Designing a minibinder against chloroplastic ribosomal protein L19

The target was the chloroplastic 50S ribosomal protein L19 of Pinguiococcus pyrenoidosus.

Target sequence: MTTLANEMKKELRQRQGIELPDYRVGDKVRVSFLQAKSEEKPDDYVGVIIANPKKGVDESILVRGVVKGDCFEVRVPLWSPLLKAVEILEPRCIHKGKKAGRRVRRSKLYYLRNREPSTYM

Starting binder sequence: HDYYYPNARYRLRAVRASDGDFSPRAVRRLRRRIARARSDDEAFDVGWDFGRRYYGDHVIFYNRIERRGNRHMRIYADGHYIYINFRRN

The two are predicted to dock like this:
Amino acid sequence: MTTLANEMKKELRQRQGIELPDYRVGDKVRVSFLQAKSEEKPDDYVGVIIANPKKGVDESILVRGVVKGDCFEVRVPLWSPLLKAVEILEPRCIHKGKKAGRRVRRSKLYYLRNREPSTYM
Amino acid sequence: HDYYYPNARYRLRAVRASDGDFSPRAVRRLRRRIARARSDDEAFDVGWDFGRRYYGDHVIFYNRIERRGNRHMRIYADGHYIYINFRRN
Repeated sequence: MTTLANEMKKELRQRQGIELPDYRVGDKVRVSFLQAKSEEKPDDYVGVIIANPKKGVDESILVRGVVKGDCFEVRVPLWSPLLKAVEILEPRCIHKGKKAGRRVRRSKLYYLRNREPSTYM
Repeated sequence: HDYYYPNARYRLRAVRASDGDFSPRAVRRLRRRIARARSDDEAFDVGWDFGRRYYGDHVIFYNRIERRGNRHMRIYADGHYIYINFRRN
């Protein structure tokens, strides 16, 4: 691990003021993030985690949801100083009715892009 | 732009930034890598990596997928943004 990589990790550790829950792909979450370091009030985005791409300091989550009637996806690096909170609203949200509580088998839920969000949010 | 990569699955349509233009070399590299993408997620990864090249870990992005094949990315980077539009052929 290089001196530059150590310095980056030190900056990421300064994010210790937030706690990441034990999230899983398929959970409904609220993500709170700033668009700029100078902002005080974070934006909230609600959706379902459909992927958890990259590893290490580049690790991120991809959250699919609805804003003003349109489907948007937000990809957030989990070690970003702009990330202020991740809150699980409903674990395994994609499983409804008889399937409620079932394990989410896939690590990526890109097929949800072809379904109306009301059917799985 | 279709002329450069006639058999590509994707075609870069636009790239813009709130704070200036990218160099022609950067745009050509982005166009080439988008053209070679094999899936939406690979193409979005290209755009993600493009944004992180300039802003590091200060990026958060939105993407939108339209039924007619248009794909949009808006990458927020500490008060600035990059917009990338590409099409799945």

All structures and binding effects here were computed rather than measured, and may be mistaken.

1. The first variant carried D45->G in the binder's second helix, where the aspartate had formed a salt bridge with target R75. Taken on its own, the mutation was predicted to disfavor binding strongly. No reliable bound arrangement emerged. Glycine removes the charge and tends to destabilize helices, and either effect may have contributed. The starting design remained the parent, the best design so far and the basis for the next variant.

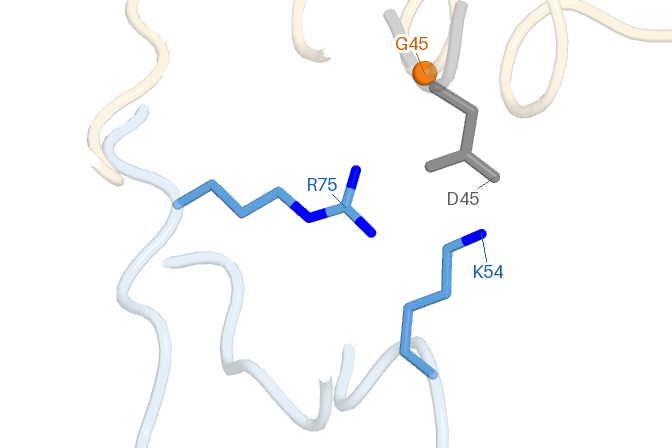
D45->G beside target K54 and R75, with the old side chain in gray, the new one in orange and target residues in blue. Throughout, dashed lines are the polar contacts of just the one model drawn; the description keeps to bonds found in a majority of the models.

2. The binder was changed by R52->M, at a second-helix arginine that had paired with target D58. What followed for predicted binding was essentially no net effect. Methionine only grazed D58, and binder I60 lost contact with target L82. The salt bridge was probably worth little, as is common when water competes for the charges. The parent was kept.

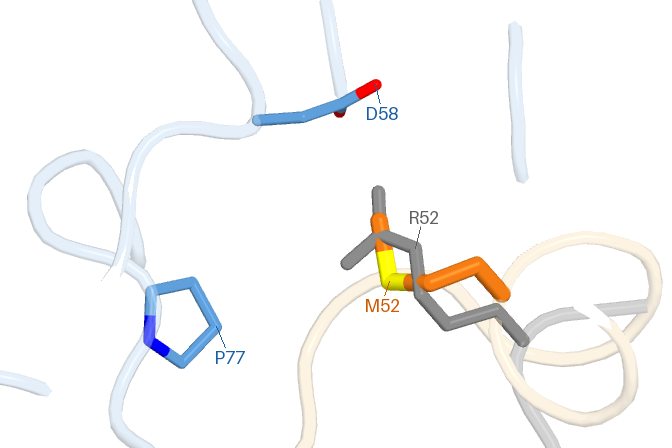
R52->M with target D58 and P77.

3. F61->M altered the binder's second strand, where phenylalanine had lain against target R75 and shared a backbone hydrogen bond with it. Versus the parent, this variant was predicted to bind far better. Methionine kept both interactions. Its neighbor I60 gained target V74 and P77 while leaving L82, and binder Y62 left target F33. A flexible, nonpolar side chain may have let the strand settle more comfortably. This variant became the parent.

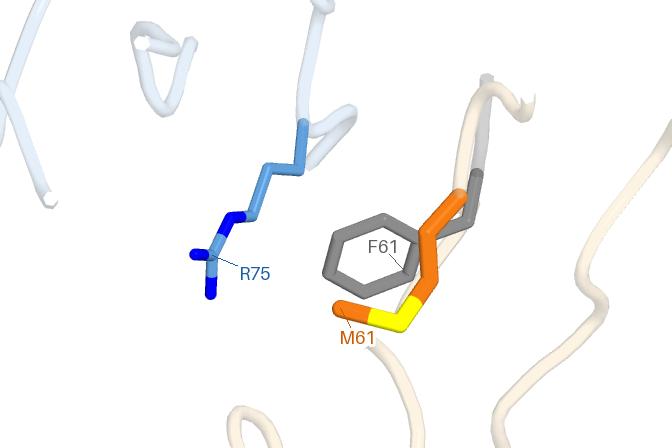
F61->M with target R75.

4. N63->D lay further along that strand, at a residue whose backbone had hydrogen-bonded to the backbone of target E73. By itself, it appeared in the prediction to disfavor binding strongly. The bond disappeared, binder I60 lost target V74 and V76, and binder W48 lost target S60. Aspartate has nearly the shape of asparagine, so repulsion from E73 plausibly helped pry the strand away.

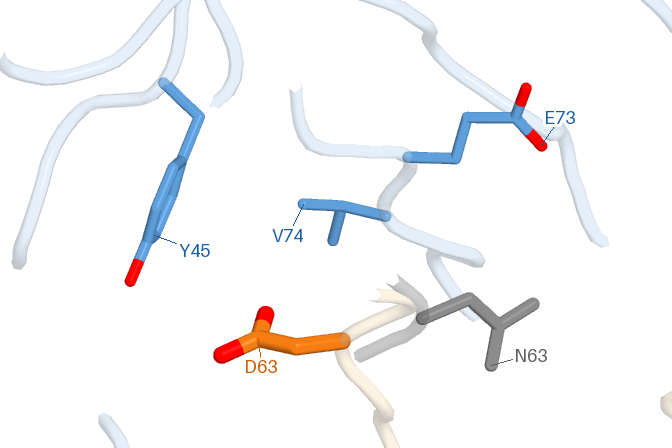
N63->D with target Y45, E73 and V74, the old binder laid onto the new pose.

5. The binder was changed by R9->L + F44->E + V46->A + Y54->R. In the second helix, F44 had brushed target R113, while V46 and Y54, like loop residue R9, had no lasting target contact. The predicted consequence was enhanced binding. Binder E44 and D40 both formed salt bridges with R113, and binder D41 gave up that partner to rest against target K108. The other three new residues made no lasting contact. An acid suits this basic patch, but its contribution was not isolated. All four mutations were carried forward.

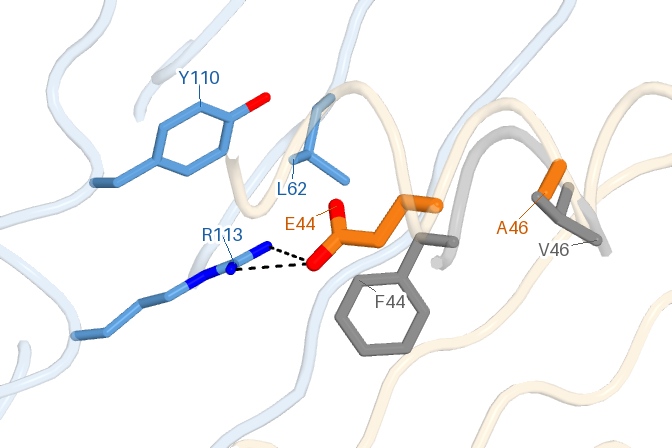
F44->E and V46->A with target L62, Y110 and R113.

6. M61->W + N63->V replaced the two strand residues whose backbones had bonded to target R75 and E73. Compared with the parent, the variant was modelled as binding far worse. Both bonds were lost. Binder W61 now lay against target F33 and V74, and binder V63 against target F72. These new partners suggest that the strand had slipped out of its pairing, a loss that hydrophobic contact apparently could not repay.

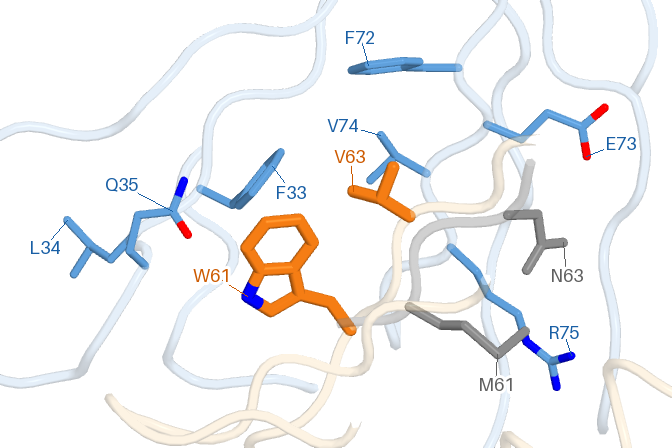
M61->W + N63->V with target F33, F72, E73, V74 and R75.

7. H58->N + V59->R changed the binder loop leading into the second strand. H58 had hydrogen-bonded to target S80 and touched target P81, while V59 had only skimmed target P77. Taken together, the mutations were predicted to favor binding. Binder N58 kept the S80 bond and met target L82, and binder R59 formed a salt bridge with target D58. Binder W48 also gained contact with target K54 and D58, including a hydrogen bond to the latter. The new charge pair may have drawn this region together, though neither mutation was tested alone. Both passed into the new parent.

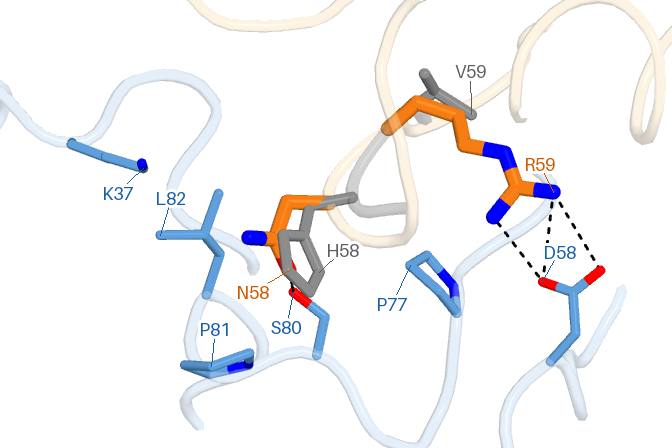
H58->N + V59->R with target D58, P77, S80, P81 and L82.

8. The binder received I60->T, at a strand residue that had nestled among target F33, Y45, V74 and V76. What followed for computed binding was impairment. Threonine retained only F33 and V76. Being smaller and more polar, it probably covered this hydrophobic patch less well.

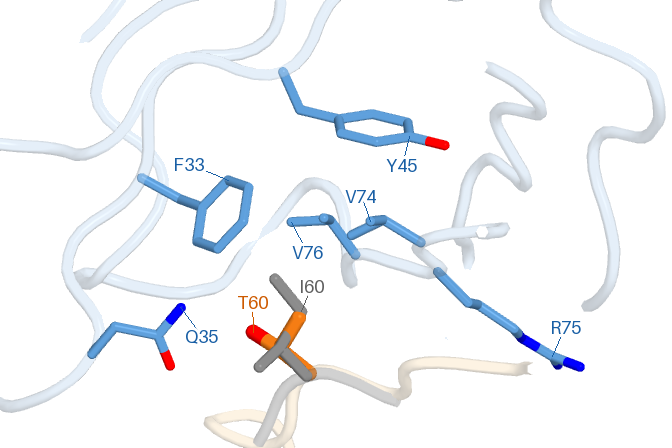
I60->T with target F33, Y45, V74 and V76.

9. M61->K + N63->H replaced the binder's backbone partners for target R75 and E73. Against the parent, this variant was expected to bind far worse. Binder K61 moved to target F33 and V74 and hydrogen-bonded to target Q35 and Y45, while binder H63 met target F72. Both backbone bonds vanished, and binder W48 lost target K54 and D58. The resemblance to variant 6, despite very different side chains, points to disrupted strand pairing as a shared cause.

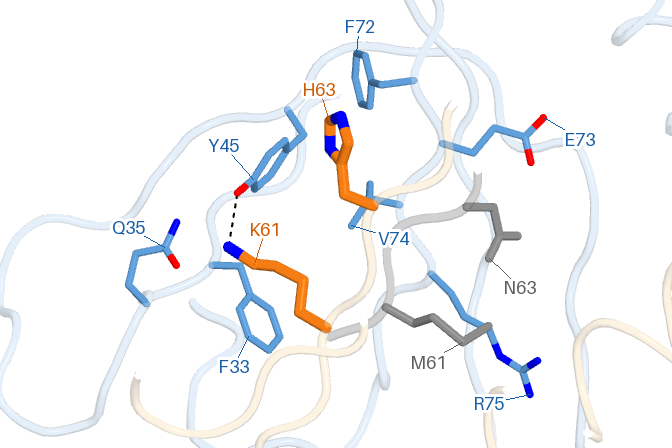
M61->K + N63->H with target F33, Q35, Y45, F72, E73 and R75.

10. W48->Y + M61->K + Y62->I + D78->Y altered four interface residues. Binder W48 had touched target K54, D58, S60, R75 and P77, and binder M61 had paired with R75. Binder Y62 had hydrogen-bonded to target Q35 and Y45, and binder loop residue D78 to the backbone of target Q35 and K37. As a set, the mutations were predicted to disfavor binding strongly. The binder could not be placed with confidence, and with so many anchors changed, no single mutation could be blamed.

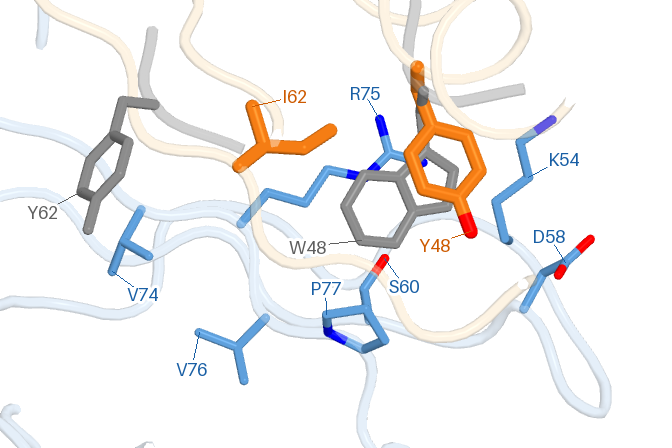
W48->Y and Y62->I with target K54, D58, S60, V74, R75 and P77.

11. The binder was changed by E44->Y + D45->Q + R59->K + M61->F. The first three residues had formed salt bridges with target R113, R75 and D58, respectively, and M61 had paired with the R75 backbone. Severe impairment of predicted binding followed. The binder shifted, leaving its Y44, Q45 and K59 without stable partners and its F61 only grazing target V74 and R75. Losing several charge pairs probably hurt, as may the reversal of the mutation from variant 3.

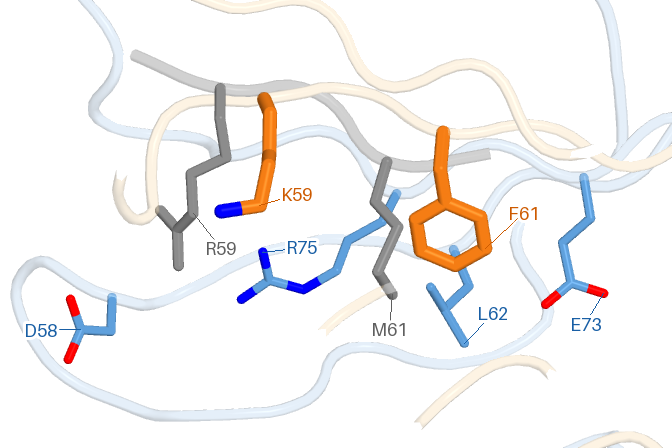
M61->F and R59->K with target D58, L62, E73 and R75.

12. D40->I + E44->D + W48->R + N58->D replaced both acids paired with target R113, the tryptophan lying against target K54 and R75, and the loop residue bonded to target S80. Versus the parent, the variant was computed to bind far worse. No dependable complex was obtained. An arginine between two basic target residues was a plausible liability, but could not be separated from the other changes.

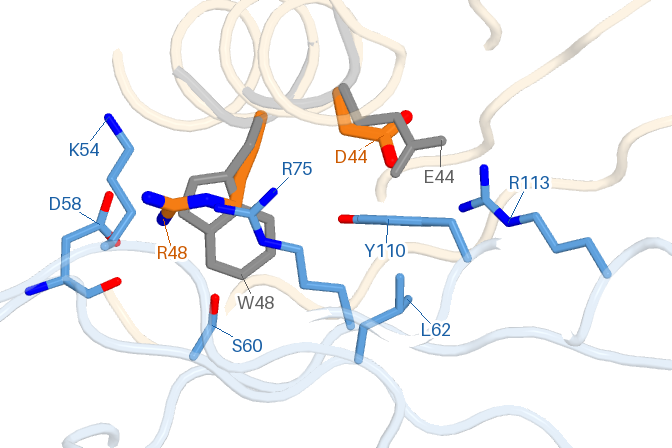
W48->R and E44->D with target K54, D58, R75, Y110 and R113, the variant laid onto the parent's pose.

13. R13->I lay in the binder's first strand, where arginine had made no persistent contact with the target. On its own, it was predicted to disfavor binding. Isoleucine made no such contact either, so the interface did not explain the result.

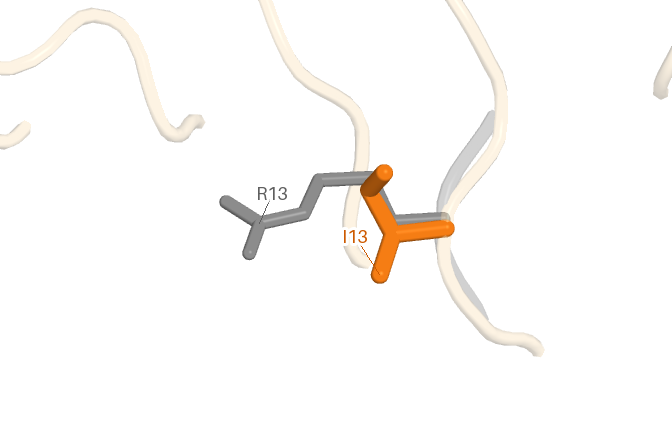
R13->I, with no target residue close enough to be drawn.

14. The binder received D40->L + R52->K + M61->V + Y76->N. D40 had paired with target R113, R52 had rested on target D58, M61 had lain along target R75, and third-strand Y76 had brushed target Q35. The modelled result was impaired binding. Binder L40 lost the salt bridge, although binder K52 gained one with D58. Binder V61 kept the backbone bond but no longer packed against R75, and binder N76 still only brushed Q35. The lost charge and shorter side chain at 61 were reasonable suspects, though position 76 could also have contributed.

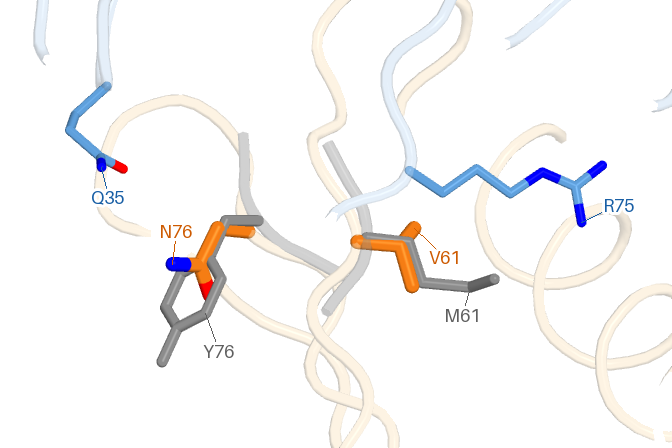
M61->V and Y76->N with target Q35 and R75.

15. W48->F + D49->I changed neighbors in the second helix. W48 had made broad contact that included a hydrogen bond to target D58, and D49 had paired with target K54 while lying near the like charge of D58. Relative to the parent, the variant was predicted to bind far worse. Its position on the target was left uncertain. Phenylalanine lacks tryptophan's breadth and hydrogen-bond donor, and isoleucine cannot form a salt bridge, so either loss may have mattered.

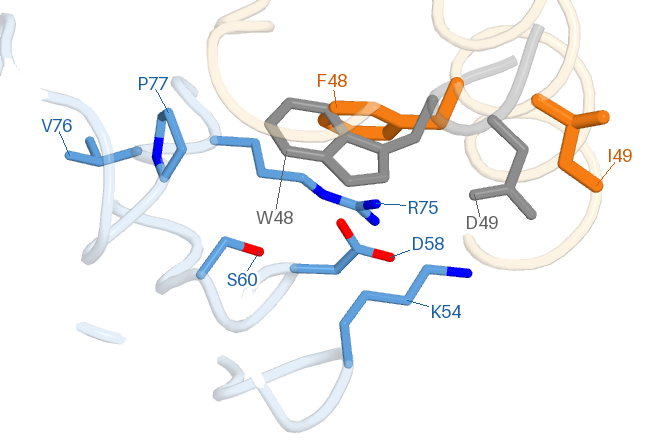
W48->F + D49->I with target K54, D58, S60, R75 and P77.

16. D41->E lengthened a second-helix acid that had formed a salt bridge with target K108 and leaned on target Y110. Taken alone, it appeared neutral for predicted binding. Glutamate preserved the same interactions, suggesting that this site had room for either acid. The parent retained D41.

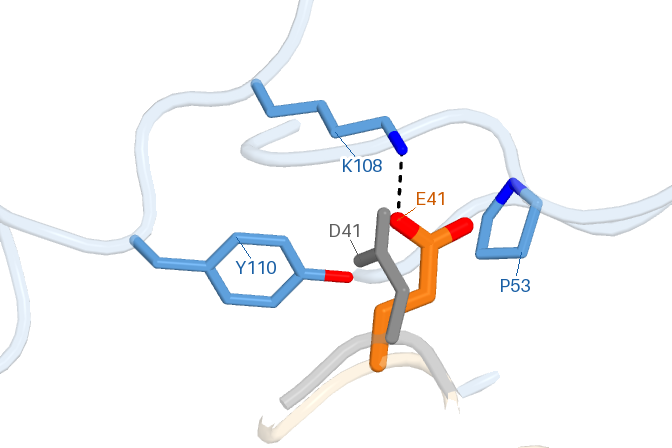
D41->E with target P53, K108 and Y110.

17. The binder was changed by Y76->V, at the third-strand tyrosine that had only lightly touched target Q35. What followed for predicted binding was a large impairment. Valine touched Q35 just as lightly, but elsewhere binder D41 lost target K108 and binder W48 lost target K54, which now paired with binder D45. The local contacts did not explain this. Perhaps the tyrosine supported the binder's own fold.

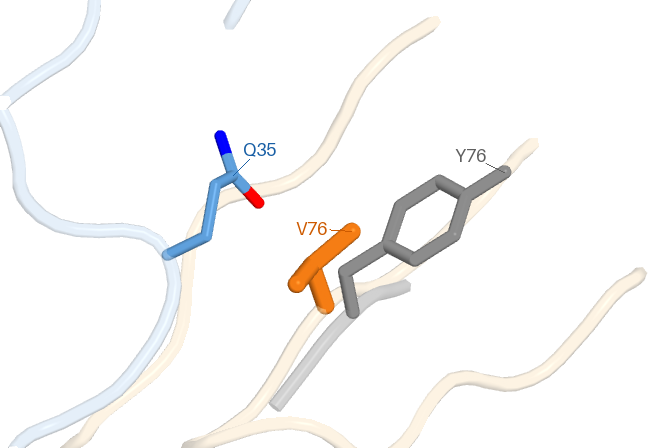
Y76->V with target Q35.

18. R59->Y + N63->T replaced the loop arginine paired with target D58 and the strand asparagine bonded to the backbone of target E73. Versus the parent, the variant was expected to bind far worse. Both interactions disappeared, leaving binder Y59 grazing target P77 and S80 and binder T63 grazing E73. Binder W48 also lost its packing against target K54 and D58. Either mutation could have been responsible, although every replacement of N63 had coincided with loss of its backbone bond.

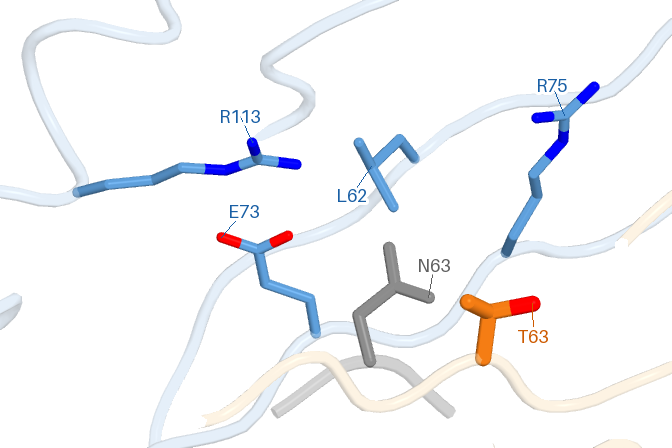
N63->T with target L62, E73, R75 and R113.

19. M61->N put a short polar side chain where methionine had lain against target R75 and bonded to its backbone. In isolation, it was predicted to disfavor binding strongly. No trustworthy bound structure resulted. Asparagine is a poor strand former and probably could not reproduce methionine's contact along the arginine side chain.

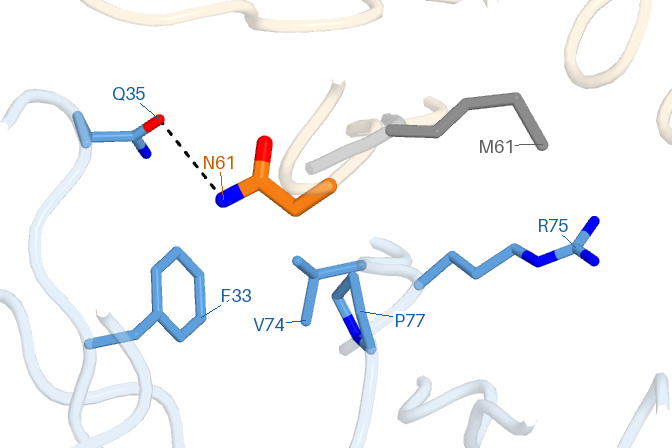
M61->N with target F33, Q35, V74, R75 and P77.

The best design overall was variant 7, carrying R9->L + F44->E + V46->A + Y54->R + H58->N + V59->R + F61->M. It was predicted to bind far better than the starting design, and its interface was modelled with confidence.

Final binder sequence: HDYYYPNALYRLRAVRASDGDFSPRAVRRLRRRIARARSDDEAEDAGWDFGRRRYGDNRIMYNRIERRGNRHMRIYADGHYIYINFRRN

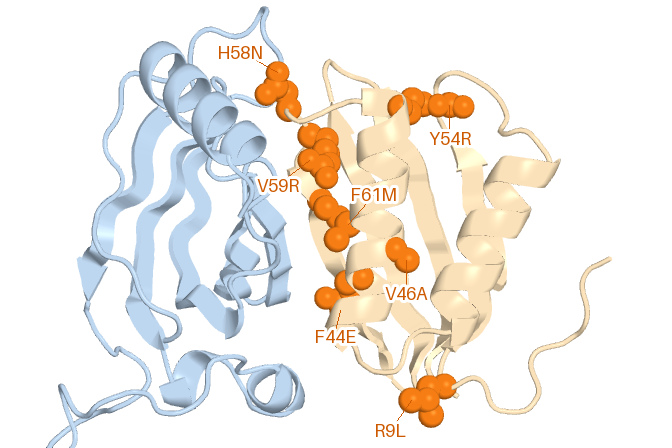
The final complex, with the target in pale blue, the binder in pale orange and the side chains that differ from the start as orange spheres.

For this target, the predictions favored a binder strand paired through positions 61 and 63 with the backbone of target R75 and E73. Flexible, nonpolar methionine did best at 61, and asparagine at 63. Binder position 60 called for a hydrophobic side chain such as isoleucine against target F33, Y45, V74 and V76. Binder Y62 added hydrogen bonds to target Q35 and Y45, and binder D78 to target Q35 and K37.

Along the second helix, the predictions favored acids facing the target's basic residues: binder 40 and 44 toward R113, 41 toward K108 with either acid serving, 45 toward R75, and 49 toward K54. The favored design also had a broad tryptophan at binder 48, asparagine at binder 58 for target S80, and arginine at binder 59 for target D58. Apart from 41 and 45, these positions were changed only in combinations, so their individual weights remained uncertain.

The predictions argued against glycine at binder 45, threonine at 60, phenylalanine or asparagine at 61, an acid at 63, and combinations that removed W48 or disturbed the strand pairing. They also favored keeping binder R13 and Y76, since little contact with the target did not make a residue safe to replace.